A leucine on a helix of the target, a DUF7587 domain-containing protein from Suillus, marks the middle of this binding site. Both helices of the starting 69-residue minibinder rest against it.

Target sequence: MDELQDLPQYFYRVFDEESRSQFHETRGFVASIPNAFYNPAHRNALLELERHMDRNSSNPTPFVSMTASREKALEYALQRVDKQRRTVTIAKIDSSRLTKAKVDIHRMCVLVKQTGAEIKREAMNEHEYLCVRCIPANAVIQRLTLDDEQQ

Starting binder sequence: MSDSDDDRRRRKRRRFARKLDAARRYAPRMLGNPPEVDEFMGRVARYFIRELLSDDDDDDDDDDDDFFQ

Here is the predicted structure of the unmutated complex.
């Protein structure tokens, strides 16, 4: 089965000055554990997923999050504006470039069901995805930074 | 005291106004389709009005940023 036919055309990553994974012009977005080899069939997959989703943990994880929904991306960005974050940015990501770079992509709702991870939040919507290790810079085709000043 | 409550309400209204202004400025650029923009702005207004009327100052629910990092 051709995986390109199963993936959305675009993904979006919302981030600000306090996000753990920042955009670098040459490296893209790099996960906290960028050298990790992630296997969803391993028992460690549950632990890594639960760490990534643990709001009270600063533990590094091998994932970089993104959403397939423009509306969700804008909603997340507006919530960060509400928190008075100054450099709220939405990165547009080209799915075909992720595939060409052989980036390991997992759909959150599928991964949660496969691992049995417990989610205390409504984070199981169908639009959420994880990249293992990185989102390469050339896959980020557009960035939109929201101003925090009144004009 | 009531001055402290007034300051909290004023800050909450200012945050709401900022979010609404940002939505007006950036929804067309993100969504591009006028009917989608109108629908989104309607949802934003209803959501923010409900938050504005809430006594709940729940920054704790915002910690899910780690999930979407």
């Amino acid at each position: 089965m051709d995986e390109l036919q199963d993936l959305p055309q675009y993904f979006y990553r919302v981030f600000d000055e306090e996000s753990r994974s920042q955009f670098h012009e040459t490296r893209g977005f790099v996960a906290s554990i960028p050298n990790a080899f992630y296997n969803p069939a391993h028992r460690n997959a549950l632990l890594e997923l639960e760490r990534h989703m643990d709001r009270n943990s600063s533990n590094p994880t091998p994932f970089v999050s993104m959403t397939a929904s423009r509306e969700k991306a804008l909603e997340y960005a507006l919530q960060r504006v509400d928190k008075q974050r100054r450099t709220v940015t939405i990165a547009k990501i080209d799915s075909s470039r992720l595939t060409k770079a052989k980036v390991d992509i997992h759909r959150m709702c599928v991964l949660v069901k496969q691992t049995g991870a417990e989610i205390k939040r409504e984070a199981m919507n169908e639009h959420e995805y994880l990249c293992v290790r990185c989102i390469p810079a050339n896959a980020v085709i557009q960035r939109l930074t929201l101003d925090d000043e009144q004009q | 005291m009531s001055d402290s409550d007034d300051d909290r309400r004023r800050r909450k209204r200012r945050r709401f106004a900022r979010k609404l202004d940002a939505a007006r400025r950036y929804a067309p650029r993100m969504l591009g389709n006028p009917p989608e923009v109108d629908e989104f702005m309607g949802r934003v207004a209803r959501y923010f009005i409900r938050e504005l009327l809430s006594d709940d100052d729940d920054d704790d629910d915002d910690d899910d940023d780690d999930f979407f990092q």

All structures and binding effects described here are computed, not measured.

That leucine is the target's L78, which forms a hydrophobic patch with L74, I90, L144 and L146. The binder covers it with K19, A23, Y26 and M30 from its first helix and F40 from its second. Around the edge, binder R15, E36 and R43 form salt bridges with target D82, R70 and E71, respectively. The binder's acidic tail reaches a separate surface.

## Design 1: F40L and D64M

Binder F40 packs against target L74 and L78, while D64, in the tail, only grazes target R55 and R121. With both replaced, the design scores far below the start, and no reliable binding pose emerges. Leucine keeps the hydrophobic character at position 40 but may not fill the space of the ring, although the tail replacement could also contribute.

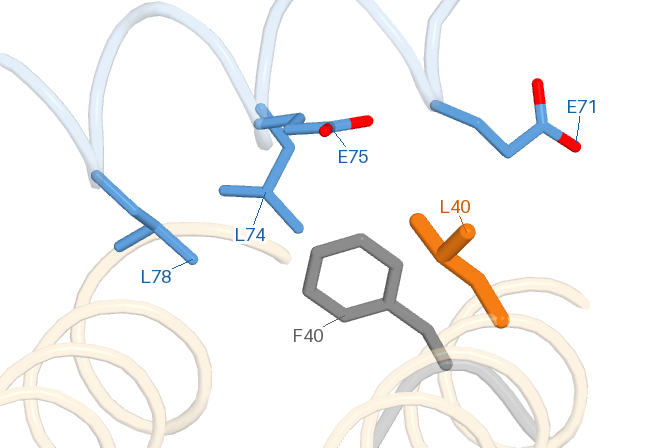
F40L beside target E71, L74, E75 and L78, with the old side chain in gray, the new one in orange and target residues in blue. Dashes in these pictures mark polar contacts in a single prediction; the description keeps to bonds found in a majority of the models.

## Design 2: L31Q and F40W

Binder L31 lies against target R70 and hydrogen-bonds to it through the backbone, and F40 covers target L74 and L78. This pair of replacements is predicted to bind far worse than the start. The binder cannot be placed with confidence. Tryptophan may be too bulky, or glutamine too polar for the edge of the patch.

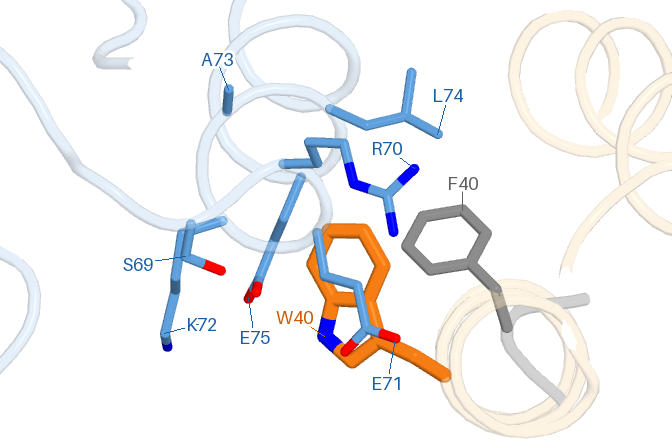
F40W laid onto the starting pose, near target R70, E71, L74 and E75.

## Design 3: A23G, F40L, D63V and D64E

Binder A23 and F40 share target L78, with F40 also on L74. In the tail, D63 rests on target R55 and D64 skims R55 and R121. The design scores far below the start and has no dependable pose. Glycine removes a packing methyl group and tends to loosen helices, but F40L, shared with design 1, is also a suspect.

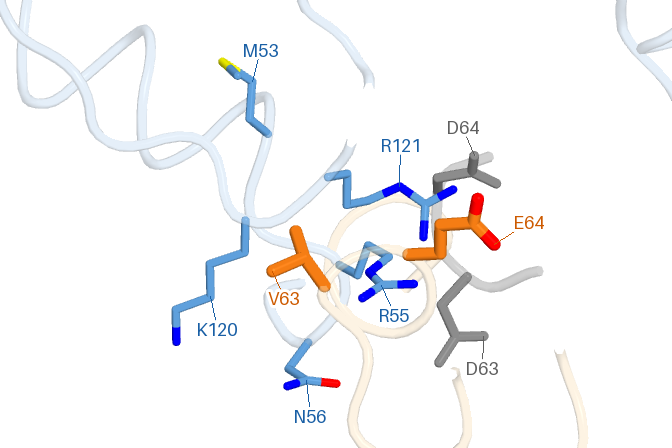
D63V and D64E laid onto the starting pose, near target R55, N56 and R121.

## Design 4: F40R and F68S

Two binder rings are replaced: F40, on target L74 and L78, and F68, which touches target Y76 and E128 and makes a backbone hydrogen bond to R13. Predicted binding is worse, and the start remains the best design so far. The pose is again uncertain. A charge probably suits the target's leucines poorly. Every F40 replacement has accompanied a decline, suggesting that phenylalanine fits well, though none was made alone.

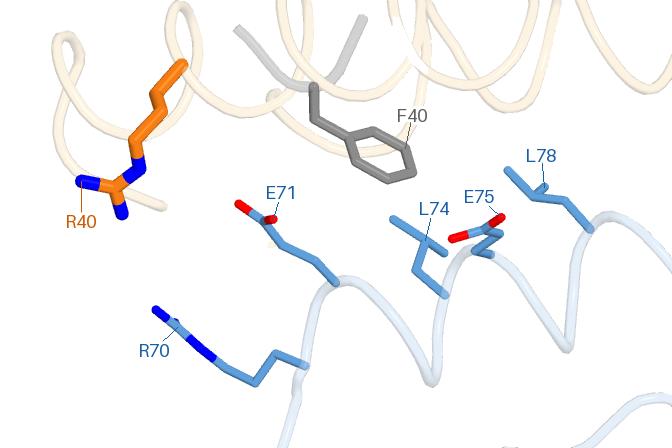
F40R laid onto the starting pose, near target E71, L74, E75 and L78.

## Design 5: K19L

Binder K19, in the first helix, lies across target L78 and D82. With leucine there, the design is predicted to bind better, and K19L is carried forward.

L19 keeps the contact with target L78, while the pose shifts and binder F68 leaves target E128. Since the replacement stands alone, the gain belongs to it. Lysine probably packs here through its hydrocarbon stem, and leucine offers a nonpolar surface without bringing a charge to the patch.

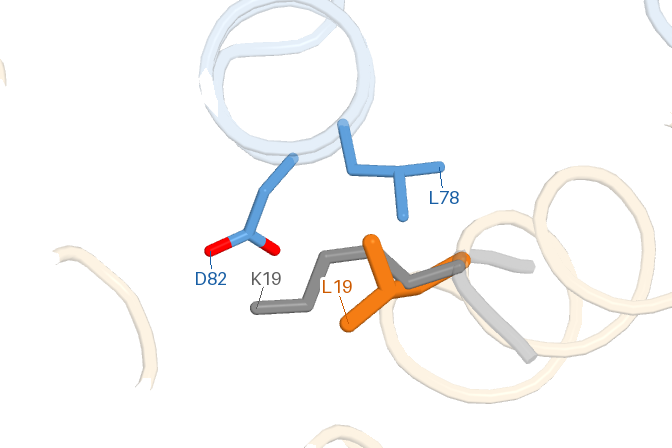
K19L beside target L78 and D82.

## Design 6: R15L and R25Q

Binder R15 packs against target D82 and forms a salt bridge with it, whereas R25 only brushes target D147, D148 and E149. The result falls far below the best design so far, with no trustworthy pose. Losing the salt bridge is a plausible cause, although both replacements remove positive charge near acidic target residues.

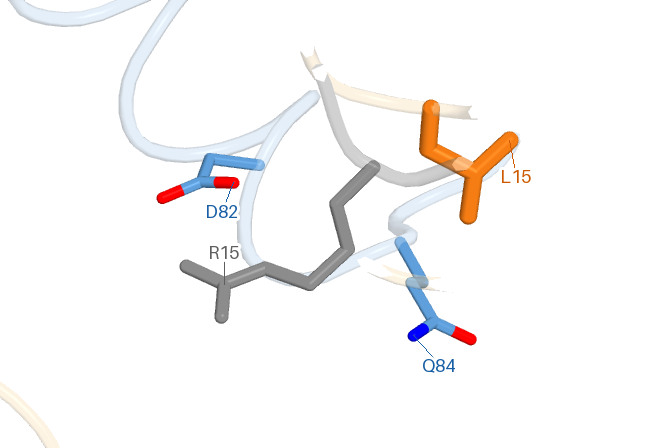
R15L laid onto the earlier pose, near target D82 and Q84.

## Design 7: R15W and Y26F

Binder R15 pairs with target D82, and Y26 sits on target L144 and L146. This design is predicted to bind far worse than the best design so far. Its placement is unresolved. Phenylalanine preserves most of tyrosine's shape, so suspicion falls more on the loss of R15, which it shares with design 6.

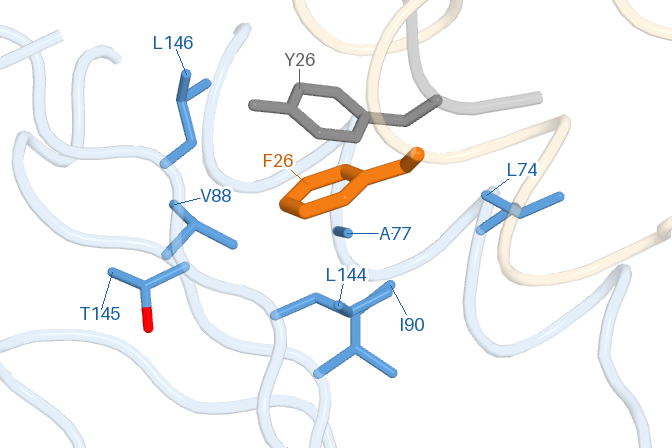
Y26F among target L74, I90, L144 and L146.

## Design 8: A22V and M30V

Binder A22 hardly reaches target L78 and V81. M30 stretches across target Y12, R70, L74, I90 and L144, and its backbone hydrogen-bonds to R70. The design scores above design 5, and both valines join L19 in the best design so far.

V22 now meets target L78 and D148. V30 touches only R70 and L74, while binder R29 settles onto target L144. Filling a gap at position 22 while trimming position 30 may seat the helix better, though neither can be credited alone. A side chain with many contacts can still be replaceable.

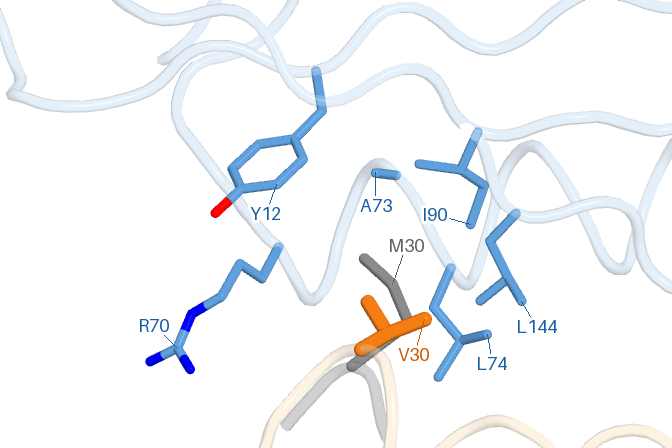
M30V among target Y12, R70, L74, I90 and L144.

## Design 9: A23V, L31N, D66E and F68Q

Binder A23 touches target L78, and L31 lies on R70, E71 and L74, keeping its backbone bond to R70. In the tail, D66 grazes target R55, Q79 and R121, and F68 contacts S65, Y76 and E128. The design scores far below the best design so far. No convincing pose is found. Valine may crowd position 23, or asparagine may cover target L74 poorly, but the four effects cannot be separated.

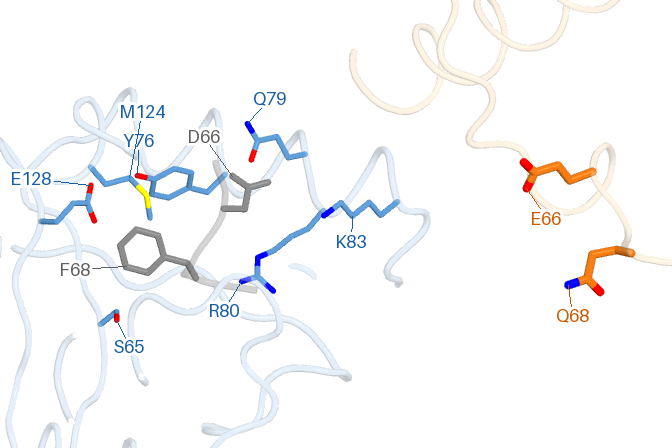
F68Q and D66E laid onto the earlier pose, near target S65, Y76, Q79 and E128.

## Design 10: R25E, R29G, V30Y and F68Y

Binder R25 hydrogen-bonds to the backbone of target D147 and D148. Binder R29 rests on target L144, V30 on R70 and L74, and F68 on S65, Y76 and E128. Predicted binding is far worse, and there is no reliable pose to inspect. Glutamate may be repelled by the target's acidic stretch, glycine may weaken the helix, and tyrosine may not fit where valine does.

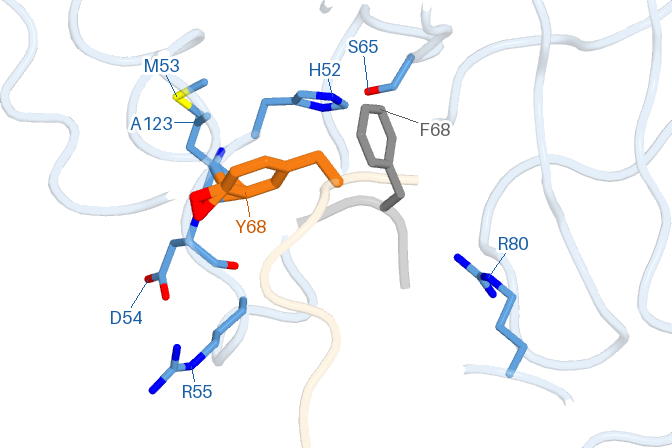
F68Y near target H52, M53, R55 and S65.

## Design 11: D64A and F68S

Binder D64 has no lasting partner, while F68 lies against target S65, Y76 and E128. The design scores about level with the best design so far and is not kept. Neither new residue holds a steady contact. Giving up the ring at so little cost suggests that its modelled packing contributes little.

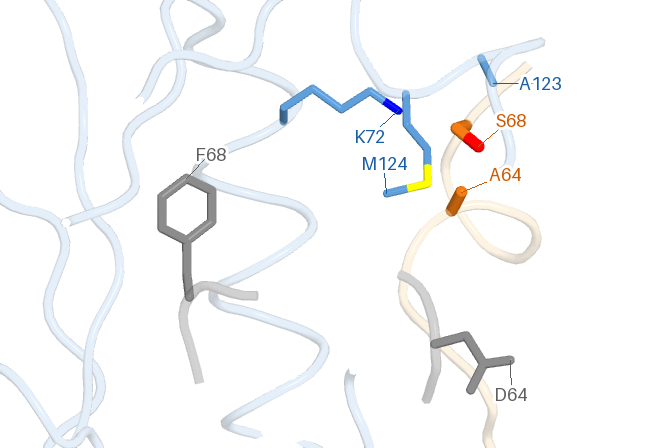
F68S and D64A, with the old binder laid onto the new pose, near target K72, A123 and M124.

## Design 12: F67H

Binder F67, also in the tail, touches target M108 and E128. Histidine leaves predicted binding essentially unchanged, so F67 stays. H67 lies on target M53 and R55 instead, and binder F68 picks up target A123. The tail seems able to trade one resting place for another.

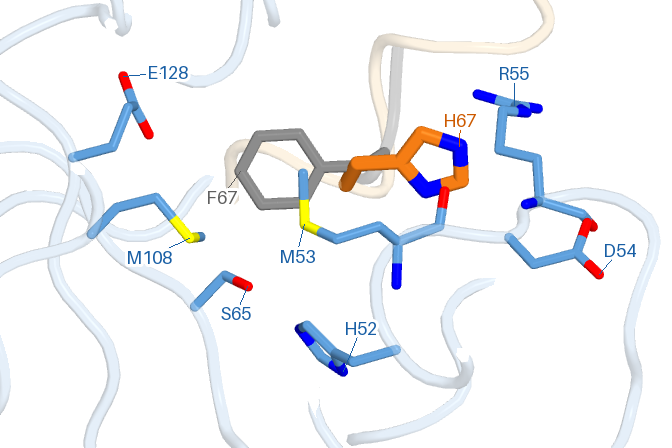
F67H with target M53, R55, M108 and E128.

## Design 13: R25P and F68G

Binder R25 bonds to the target backbone at D147 and D148, and F68 contacts target S65, Y76 and E128. The design scores far below the best design so far.

Neither new residue keeps a stable contact. The pose shifts, bringing binder V22 onto target V81 and L146 and giving binder Y26 a hydrogen bond to the backbone of target T145. Since design 11 tolerates losing F68, proline is the likelier cause: it lacks the backbone NH that a helix needs.

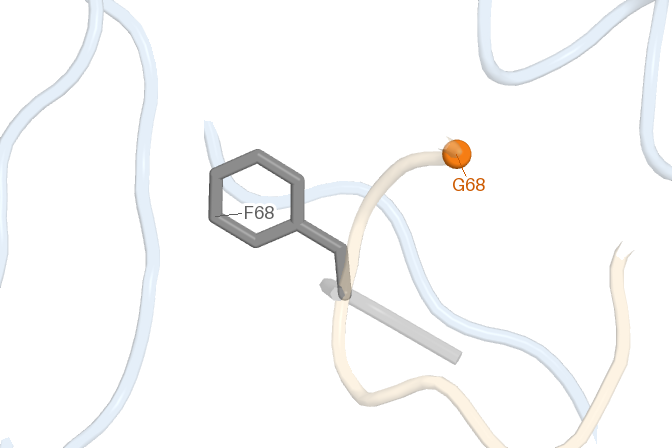
F68G, with the old binder laid onto the new pose and no target residue close enough to draw.

## Design 14: R18P and D64Q

Binder R18 hydrogen-bonds to the backbone of target V81, and D64 has no steady contact. This design is predicted to bind worse and is set aside. P18 loses the bond, and Q64 merely brushes target R55. The missing bond, or another proline straining the first helix, could explain the decline.

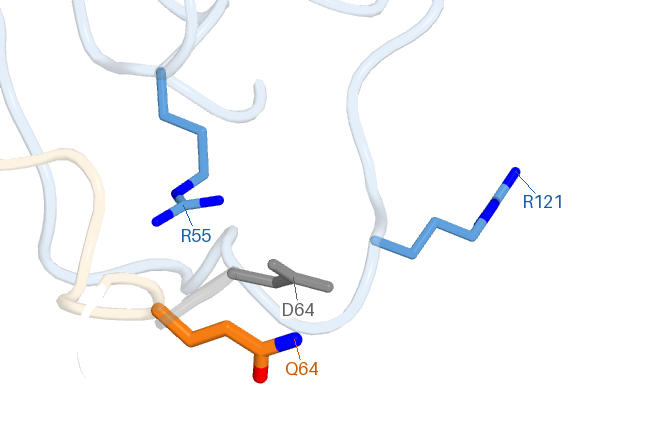
D64Q near target R55 and R121.

## Design 15: D64G and D65M

Neither of these binder aspartates engages the target consistently. Replacing them makes little difference to predicted binding, and design 8 remains the best design so far. G64 grazes target R55 and M65 grazes Y76, probably too lightly to matter.

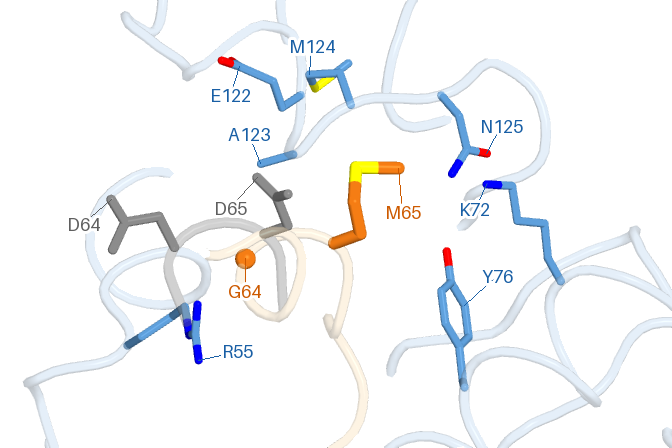
D64G and D65M near target R55, K72 and Y76.

## Design 16: R25Y, Y26L, E39R and D61L

Binder R25 bonds to the backbone of target D147 and D148. Y26 also bonds to the D147 backbone and sits on target L144 and L146, while binder E39 and D61 have no regular partners. The design scores above the best design so far, and all four replacements are carried forward.

Y25 packs against target L146 and Q150, and L26 nestles among L74, I90, L144 and L146. L61 finds target Q79 and D82, while R39 makes no steady contact. Elsewhere, binder V22 gains target V81 and L146, and binder L31 loses target E71. Broader hydrophobic coverage plausibly outweighs the lost hydrogen bonds, but the credit belongs to the group.

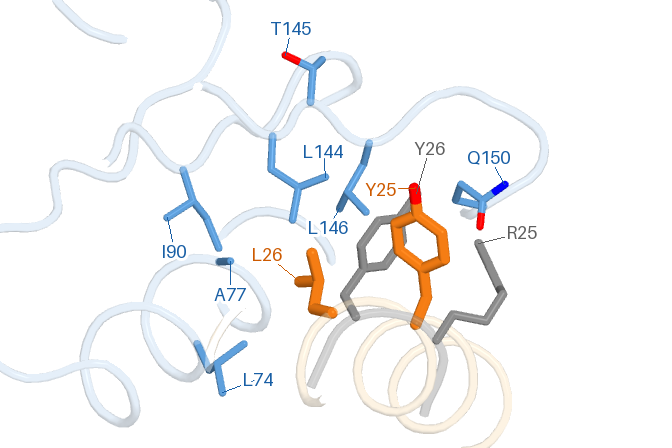
Y26L and R25Y among target L74, I90, L144, L146 and Q150.

## Design 17: L26F, L61F, D66E and F68L

Binder L26 sits among target L74, I90, L144 and L146. In the tail, L61 touches target Q79 and D82, D66 skims R121, and F68 now rests on E75. The design is predicted to bind about as well as the best design so far and is not adopted.

F26 reaches target A77 and V88 along with I90, L144 and L146. F61 lies on target L78 and Q79, E66 brushes R80, and L68 meets H52. Binder R18 and Y25 gain hydrogen bonds to target Q84 and the T145 backbone, respectively. The pocket appears to accept a ring, but the contacts do not explain why these additions bring no gain.

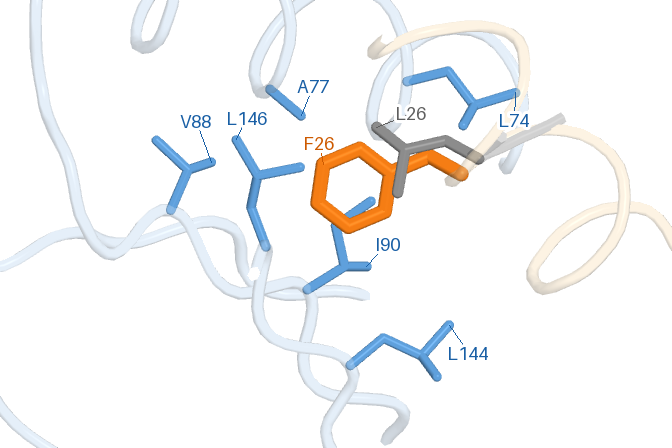
L26F among target A77, V88, I90, L144 and L146.

## What the predictions favor

The overall best is design 16, which carries K19L, A22V, R25Y, Y26L, M30V, E39R and D61L. It is predicted to bind far better than the start, with a confidently modelled interface.

Final binder sequence: MSDSDDDRRRRKRRRFARLLDVARYLAPRVLGNPPEVDRFMGRVARYFIRELLSDDDDDDLDDDDDFFQ

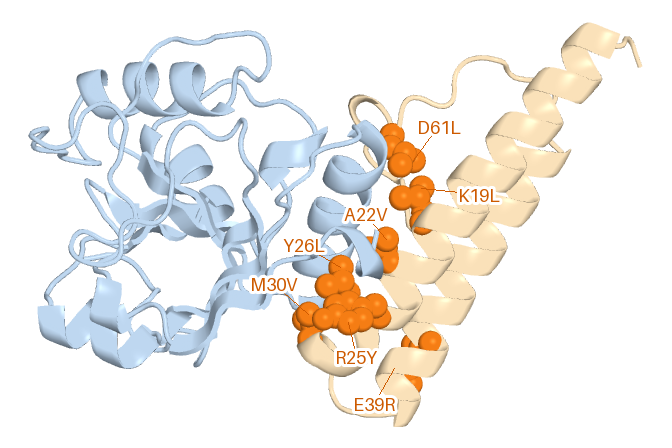
The final complex, with the target in pale blue, the binder in pale orange and side chains that differ from the start as orange spheres.

The predictions favor a continuous hydrophobic face on the binder's first helix. L19, V22 and A23 cover the area around target L78, with leucine at 19 the only gain shown in isolation. Binder position 26 takes leucine or, apparently, phenylalanine against target I90, L144 and L146, flanked by binder Y25 and R29. Compact V30 and nonpolar L31 cover target R70 and L74, and F40 completes the face from the second helix.

At the rim, the best model keeps complementary charges: binder R15 with target D82, E36 with R70, and R43 with E71 and E75, though E36 and R43 were never varied. Replacements confined to the tail change little. The predictions argue against proline or glycine in the first helix, polar residues at 31, and giving up R15 or F40, with the caution that each of these was tried only alongside other replacements.